Student: The site looks chemically mixed. Greasy strand residues such as L71, L156 and M158 lie near prolines and glycines in loops, with polar Q61 and Q63 and charged D41 and R152 close by. How does one small protein satisfy all of that? The target is an invasion associated locus B family protein from Rhodospirillales, perhaps only one domain of it.
Target sequence: MACPHSHLPEPVTMRRLALALLLAAAPWAAIAAEEGKAYGDWRVACEPRPEAKGQACHLFQNQMVQGGQRLLLVRIGKLGPKAEPMIVAEVPLGLDLTLGAAAKIDPGPQVNLRPLTCTPDGCRMAAGLDDTALKAMTLAKGMVIGIVPFGRTEVLQMPVSVNGLAEGLGAIK
The 80-residue starting minibinder, our first incumbent, is this.
Starting binder sequence: QYVPLSELMKPEDEKELKSLFSEFLKENGIDSSADSPDEMVVVLKDPKIKALFRKFKEEYAAAGGDPLIVWLFDLLLQLA

In silico complex, binder last:
């Protein structure tokens, strides 16, 4: 009867405890949005939340004409009454308000904006943003704001730069 | 940021706009030039020229002018 050689090493090395290095504490404060910071063609604006601690931040893009006034202001971020994600566009006067405005994300969905108010400086158009639209904005190669001139059927498309939009949206979360 | 107004219109509409604006300047003896819609806005910042252009637009519309061009005239006036 041959005796088995039982002197086999059975060390279970604890080298795999190095996986605990995944506990690297990245401070959350390092991702906080900063008022006025630029992300490409977008800037951050923050407002105090009236019924909560902290701030509600959004990105804005202000488009000007040479020697003129503002053509288009687009705001994207925590703009709802409960800081929910919204898009708000200030568009030129003379649009068909019954057709509203559209944000066309390429590639991605169309977001239909409804009129809130018009002043001598333009019309404020707004919509809520769901997760599908927000994701599409982070992947977009282009975006336009479309309006229909009153009494017309043709869409006037105002290009909106997506440069820095993905990074900016990440920063204001 | 700066956005060229030419990006908001088809080339054929921009060409028509240039032709009509040149006609406007000549008819009113205005010693200016504008080769783009953005330059038209700059010219229209003069309140006297702006008022003359508003009248030109009204006359163009009354003569059966293209409604899209009339809307573009109003856009220029709004931005000036």
């Amino acid at each position: 009867m041959a005796c088995p050689h039982s002197h086999l090493p059975e060390p279970v090395t604890m080298r795999r405890l190095a996986l605990a290095l995944l506990l690297a504490a990245a401070p959350w404060a390092a991702i906080a949005a900063e008022e006025g910071k630029a992300y490409g063609d977008w800037r951050v604006a923050c407002e105090p939340r009236p019924e909560a601690k902290g701030q509600a931040c959004h990105l804005f893009q202000n488009q000007m004409v040479q020697g003129g006034q503002r053509l288009l202001l687009v705001r994207i971020g925590k703009l709802g009454p409960k800081a929910e994600p919204m898009i708000v566009a200030e568009v030129p006067l003379g649009l068909d308000l019954t057709l509203g405005a559209a944000a066309k994300i390429d590639p991605g969905p169309q977001v239909n904006l409804r009129p809130l108010t018009c002043t001598p400086d333009g019309c404020r158009m707004a919509a809520g943003l769901d997760d599908t639209a927000l994701k599409a904005m982070t992947l977009a190669k282009g975006m336009v704001i479309g309006i229909v001139p009153f009494g017309r059927t043709e869409v006037l498309q105002m290009p909106v730069s997506v440069n820095g939009l993905a990074e900016g949206l990440g920063a204001i979360k | 940021q700066y956005v060229p107004l030419s990006e908001l219109m088809k080339p054929e509409d921009e060409k028509e706009l240039k032709s009509l604006f040149s006609e406007f300047l000549k008819e009113n003896g205005i010693d200016s030039s504008a080769d783009s819609p953005d330059e038209m806005v700059v010219v229209l910042k003069d309140p006297k020229i702006k008022a003359l252009f508003r009248k030109f637009k009204e006359e163009y519309a009354a003569a059966g002018g293209d409604p899209l061009i009339v809307w573009l005239f109003d856009l220029l006036l709004q931005l000036a």

Tutor: It uses two main surfaces. Its first residues run along target residues 61 to 64, sharing backbone hydrogen bonds, while its helix 4 covers the loops around P92 and P149. Keep in mind that the structures are models and every effect on binding is a computed score, not a measurement. Whether any of these designs really binds is unknown.

Student: Start with helix 4. L75 rests on the target's P92. What does the mutation L75A do?

Tutor: It ranks far worse, so the incumbent stays. The model no longer places residue 75 confidently. Alanine is probably too small to fill the space leucine occupies beside P92.

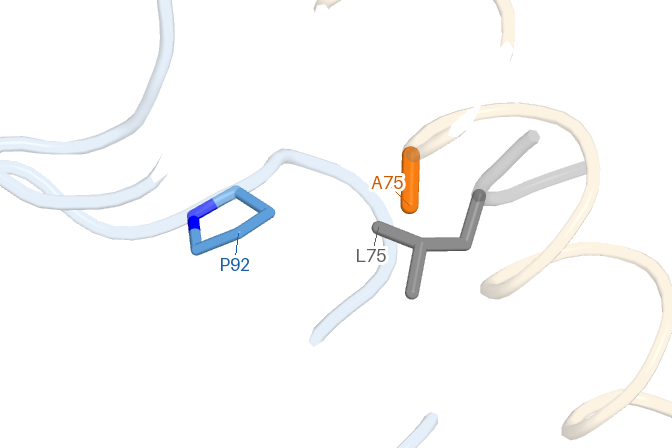
L75A beside the target's P92, with the old side chain in gray, the new one in orange and the target in blue. The close-ups each come from a single predicted structure, whose polar contacts are dashed; some don't hold up in repeat predictions, and the text doesn't count them.

Student: Next is K10E, in the N-terminal loop. K10 only grazes the target's E154, but the mutation reverses its charge.

Tutor: The variant ranks about the same, and the incumbent is kept. E10 makes no steady contact. Elsewhere, the binder's D66 forms a salt bridge with the target's R152, and L68 now touches R152 too. Position 10 is probably too peripheral for its charge to matter much.

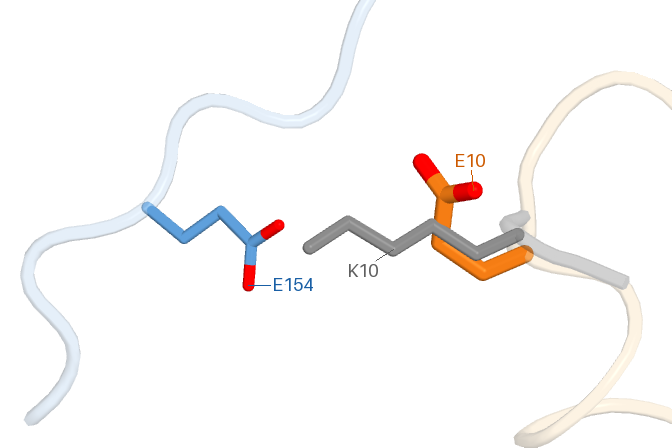
K10E near the target's E154.

Student: Now a double variant, K10Q with W71S. K10 is still at the edge, while W71, on helix 4, lies against the target's P149 and L156 and hydrogen-bonds to the backbone of G94.

Tutor: This pair ranks worse and isn't carried forward. Neither new residue is placed with confidence. Serine is likely too small to cover P149 and L156, though the two mutations aren't separated here.

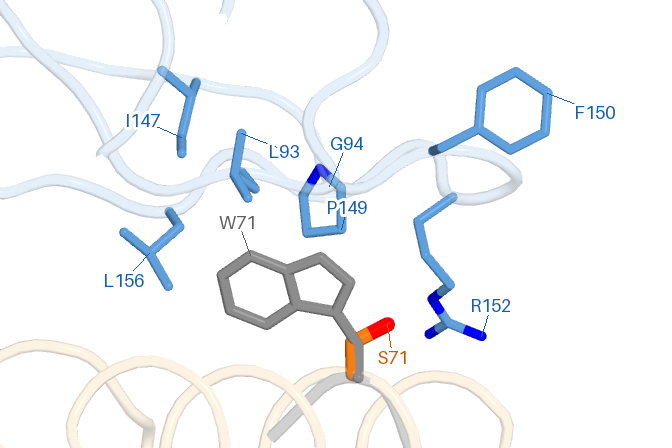
W71S, laid onto the earlier design's pose, near the target's G94, P149 and L156.

Student: Further along helix 4, Q78 touches the target's P92 and L93 and hydrogen-bonds to L93's backbone. How does Q78K fare?

Tutor: Worse, so Q78 remains. K78 has no reliable placement, so the contacts can't say exactly what is lost. A charged lysine may simply suit this proline and leucine surface less well than neutral glutamine.

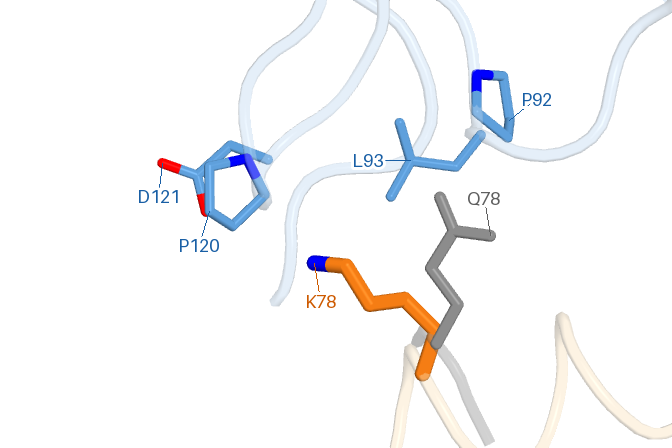
Q78K near the target's P92 and L93.

Student: Two mutations together again: Y2W and K45Y. Y2, in the first loop, covers the target's V65 and Q66. K45, on helix 2, touches G67 and hydrogen-bonds to its backbone.

Tutor: The combination ranks worse, and the incumbent stands. The model is unsure of both new side chains. Tyrosine at 45 gives up lysine's positive charge and tryptophan at 2 is bulkier than tyrosine; either could be the problem, and this variant can't tell us which.

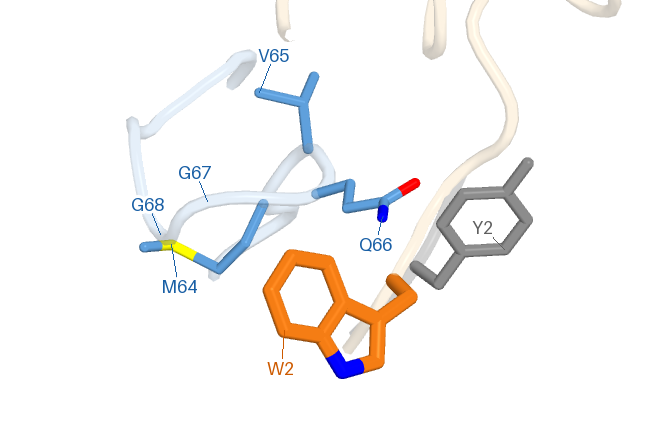
Y2W near the target's V65, Q66 and G67.

Student: Back to W71, with its P149 and L156 contacts and its hydrogen bond to G94's backbone. What if it becomes tyrosine, W71Y?

Tutor: That ranks better, and Y71 enters the incumbent. The hydrogen bond to G94 disappears, but Y71 rests on G94, P149 and L156. A smaller aromatic ring probably fits this patch more comfortably while still covering it.

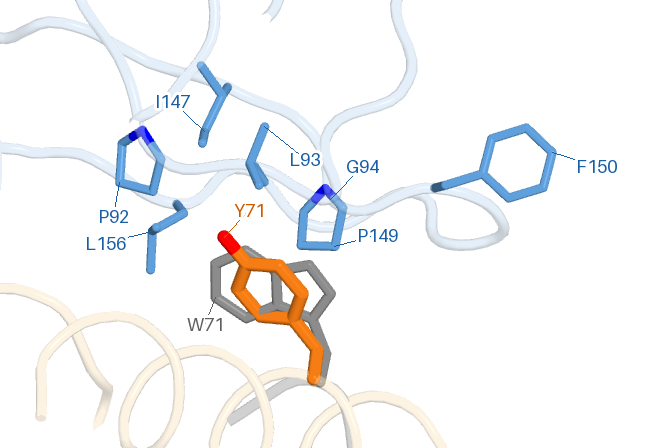
W71Y near the target's G94, P149 and L156.

Student: L79, near the end of helix 4, touches the target's V65 and L71, and its backbone hydrogen-bonds with that of Q69. Does L79I change much?

Tutor: There is no real change in rank, so leucine stays. I79 keeps V65 and the backbone bond, and swaps L71 for G68 and Q69. The two side chains are equally greasy and similar in size, which likely explains the tie.

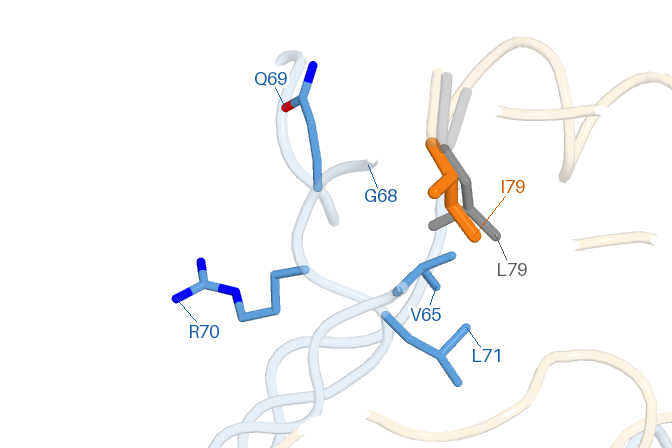
L79I near the target's V65, G68, Q69 and L71.

Student: Here is a helix 2 pair, D38N and K45R. D38 brushes the target's V65 and Q66, and K45 hydrogen-bonds to the backbone of G67.

Tutor: Together they rank better, and both join the incumbent. N38 still brushes V65. R45 keeps the bond to G67 and also lies against that glycine, while the binder's Q1 gains contact with Q63. Arginine's larger side chain may help at G67, but the credit can't be divided between the two.

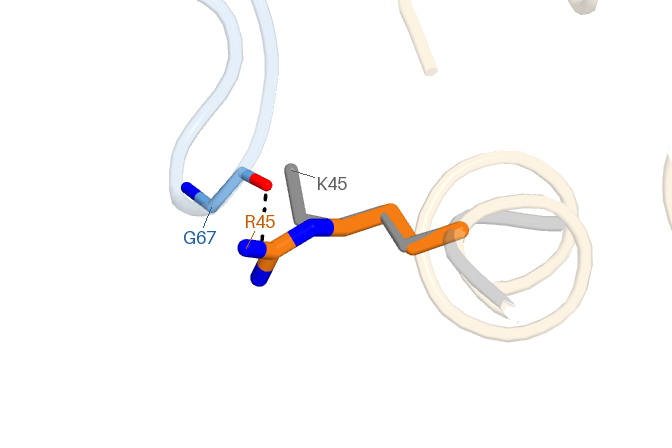
K45R at the target's G67.

Student: Consider the very start of the chain, with Q1R and V3R. Q1 hydrogen-bonds to the target's Q61 and touches Q63; V3 touches Q63 and L71. Both also pair through their backbones with the target strand.

Tutor: The double variant ranks far worse and is dropped. Yet its contacts look rich: R1 forms a salt bridge with D41, R3 hydrogen-bonds to Q63 and to P159's backbone, the strand pairing survives, and K10 reaches E154 in a salt bridge. The contacts don't explain the loss. Perhaps placing two charges here costs more than those bonds repay.

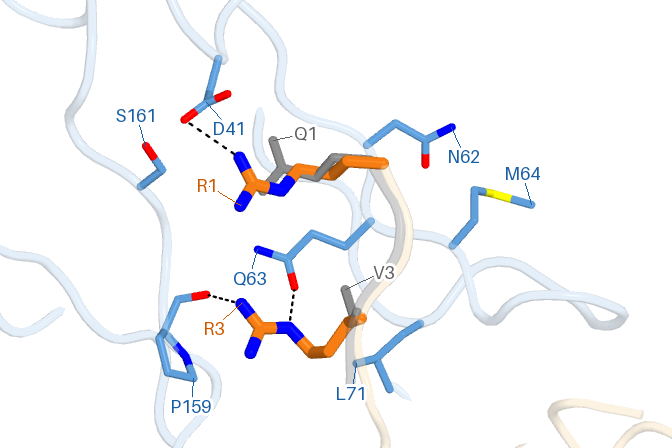
Q1R and V3R near the target's D41, Q63, L71 and P159.

Student: L5I and A80G look gentle. L5, in the first loop, touches the target's V65, and A80, at the chain's end, just meets Q69.

Tutor: Even so, the pair ranks far worse, and the incumbent is unchanged. I5 still touches V65, G80 still just meets Q69, and Q1 even gains D41. Nothing in those contacts accounts for the drop, and neither mutation can be blamed alone.

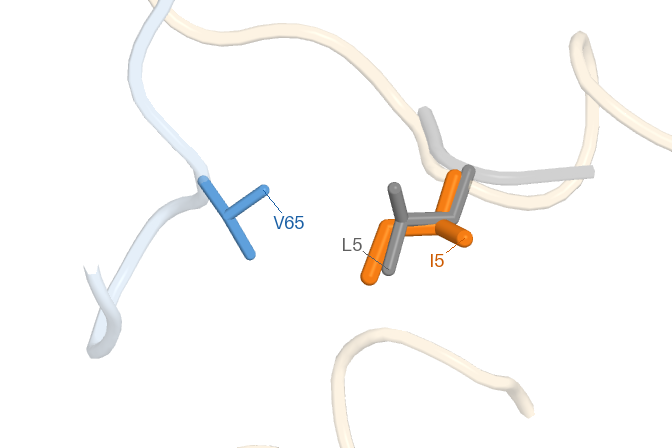
L5I at the target's V65.

Student: Return to L75 and its contact with P92. Methionine is also greasy and closer in size than alanine, so what about L75M?

Tutor: It ranks far worse, and L75 stays. M75 leaves P92 and only skims the target's L156, although Q1 picks up D41. Greasiness alone seems not to be enough; the shape of leucine probably matters.

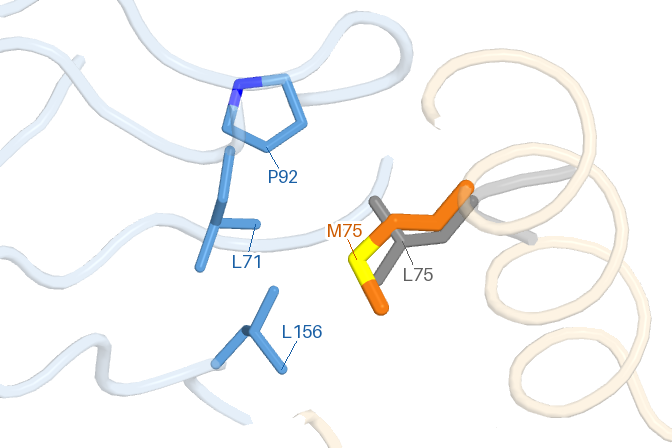
L75M near the target's P92 and L156.

Student: Now Y2M with N38A. Y2 covers the target's M64, V65 and Q66 in this incumbent, and N38 lightly meets V65.

Tutor: This one ranks far worse and is set aside. Neither replacement has a dependable position in the model. Losing the aromatic ring at 2 is a plausible cause, but N38A changes at the same time, so that remains unproven.

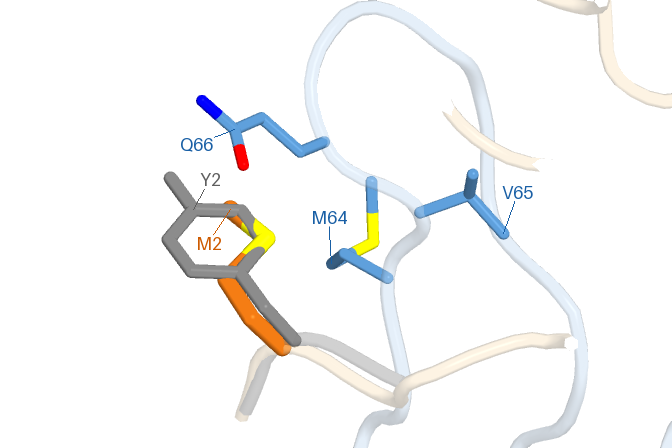
Y2M near the target's M64, V65 and Q66.

Student: One more substitute for L75, still on P92: L75I. It has the same number of carbons, only branched differently.

Tutor: Again far worse, and again leucine is kept. I75 loses P92 and merely skims L156. Y71 gains a hydrogen bond to L93's backbone and L79 gains Q69, but V3 loses L71. With size and greasiness matched, the branching itself is the likely difficulty.

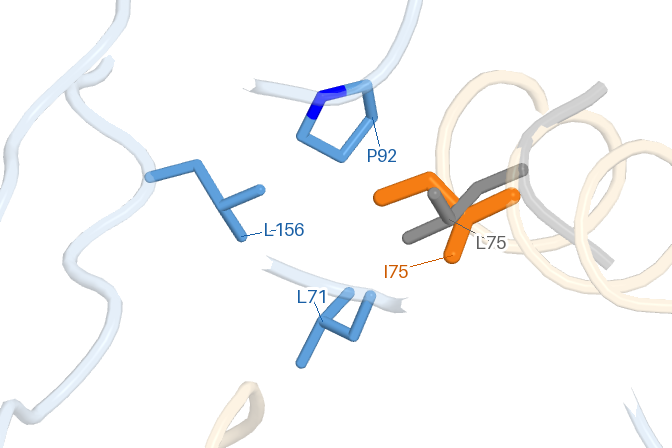
L75I near the target's P92 and L156.

Student: Y2F isolates the hydroxyl at position 2. Y2 still covers M64, V65 and Q66.

Tutor: The variant ranks level with the incumbent, which keeps Y2. F2 holds all three contacts, though V3 lets go of L71. The ring probably does most of the work here, and the hydroxyl little.

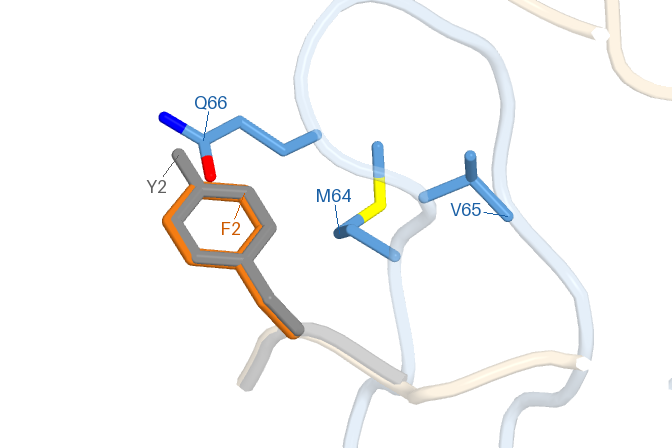
Y2F near the target's M64, V65 and Q66.

Student: Next, V3T. V3 touches the target's Q63 and L71, and its backbone pairs with M64. Threonine is about the same size but polar.

Tutor: It ranks worse, so valine remains. T3 keeps the backbone pairing and L71, and trades its packing against Q63 for a hydrogen bond. That bond apparently doesn't repay the cost of a more polar side chain.

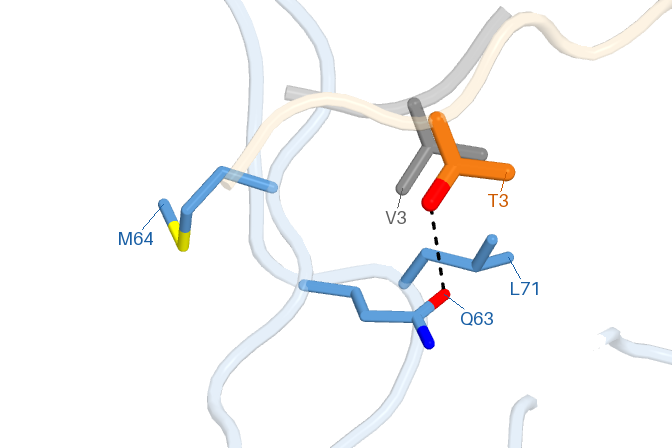
V3T near the target's Q63, M64 and L71.

Student: At the chain's end, A80R puts a long, charged side chain where alanine just meets Q69.

Tutor: The result is far worse, and A80 is retained. R80 can't be placed with confidence, so the contacts offer no explanation. Its bulk or charge may be hard to accommodate there.

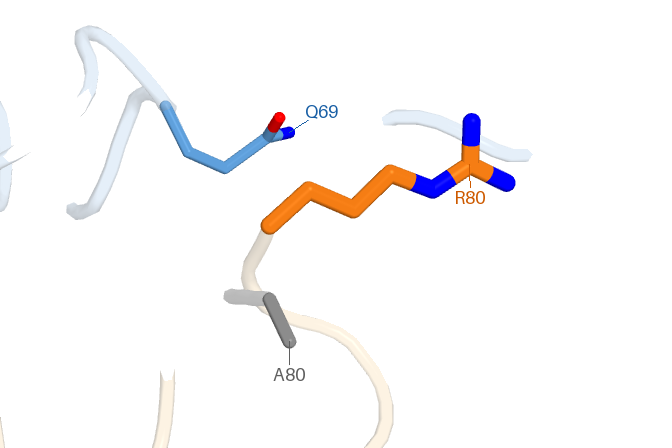
A80R near the target's Q69.

Student: Q1 alone this time, as Q1M. The glutamine hydrogen-bonds to Q61, touches Q61 and Q63, and pairs through its backbone with N62 and M64.

Tutor: Q1M ranks better and becomes part of the incumbent. M1 gives up the side-chain hydrogen bond, keeps the backbone pairing, and rests on D41, Q61 and Q63. A flexible, uncharged, greasy side chain probably gains more from packing here than it loses with that bond.

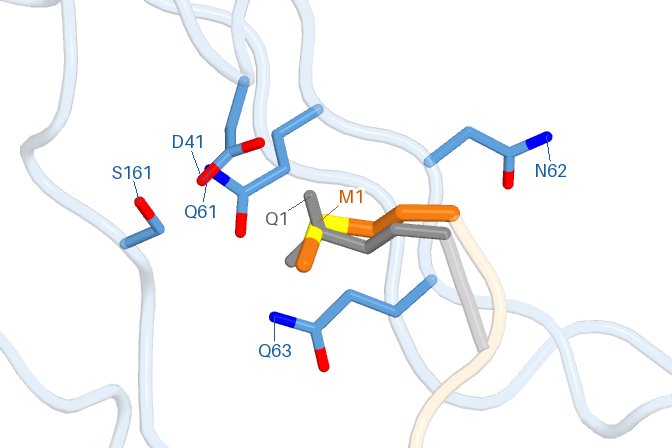
Q1M near the target's D41, Q61 and Q63.

Student: And E7M, in the same loop? E7 lightly meets the target's Q157 and P159.

Tutor: This variant ranks better too, and M7 is carried forward. It now sits firmly against P159, even though V3 loses L71 and L8 loses L156. Swapping a charge for a greasy side chain likely suits proline better.

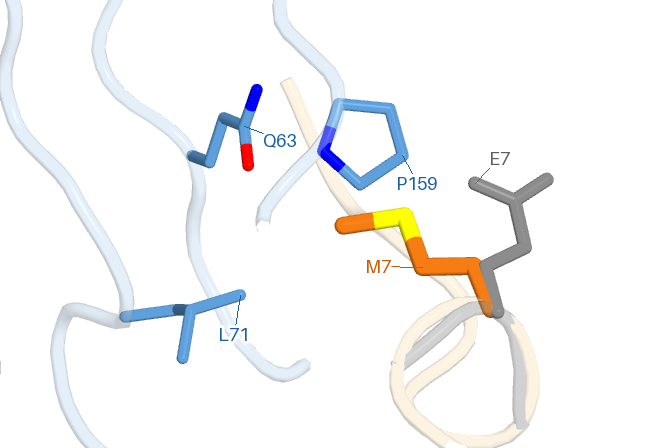
E7M near the target's P159.

Student: So which design is best overall?

Tutor: This latest incumbent, which carries Q1M, E7M, D38N, K45R and W71Y. It ranks far better than the start, and its interface is predicted with confidence.
Final binder sequence: MYVPLSMLMKPEDEKELKSLFSEFLKENGIDSSADSPNEMVVVLRDPKIKALFRKFKEEYAAAGGDPLIVYLFDLLLQLA

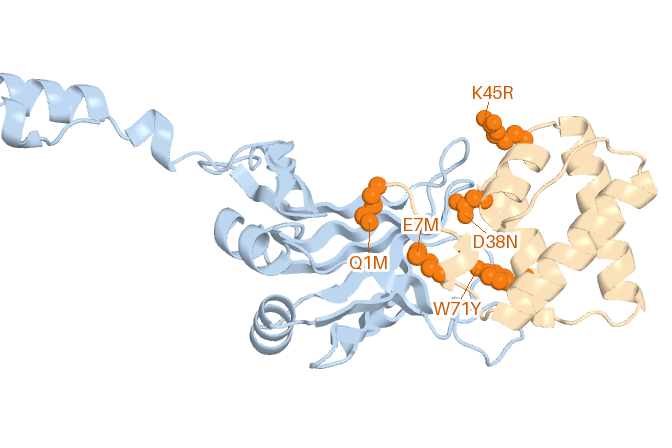
The whole final complex, with the target in pale blue, the binder in pale orange and the side chains that differ from the start as orange spheres.

Student: What does this target want from a binder, then?

Tutor: The predictions favor a greasy, mostly uncharged first loop that pairs through its backbone with N62 and M64. Methionine does well at 1 and 7, valine beats threonine at 3, and an aromatic ring without extra bulk looks safest at 2. On helix 4, they favor leucine at 75 against P92, since alanine, methionine and isoleucine all fall far behind. They also favor tyrosine at 71 over P149 and L156, and glutamine rather than lysine at 78. Position 79 accepts leucine or isoleucine. On helix 2, arginine at 45 suits G67, though its benefit arrives together with N38.

As for what to avoid, don't shrink or reshape L75, don't put arginine at 80, and be wary of arginines at 1 and 3, which were tried only as a pair. Most of all, don't just count hydrogen bonds: Q1M gives one up and ranks better, while V3T gains one and ranks worse.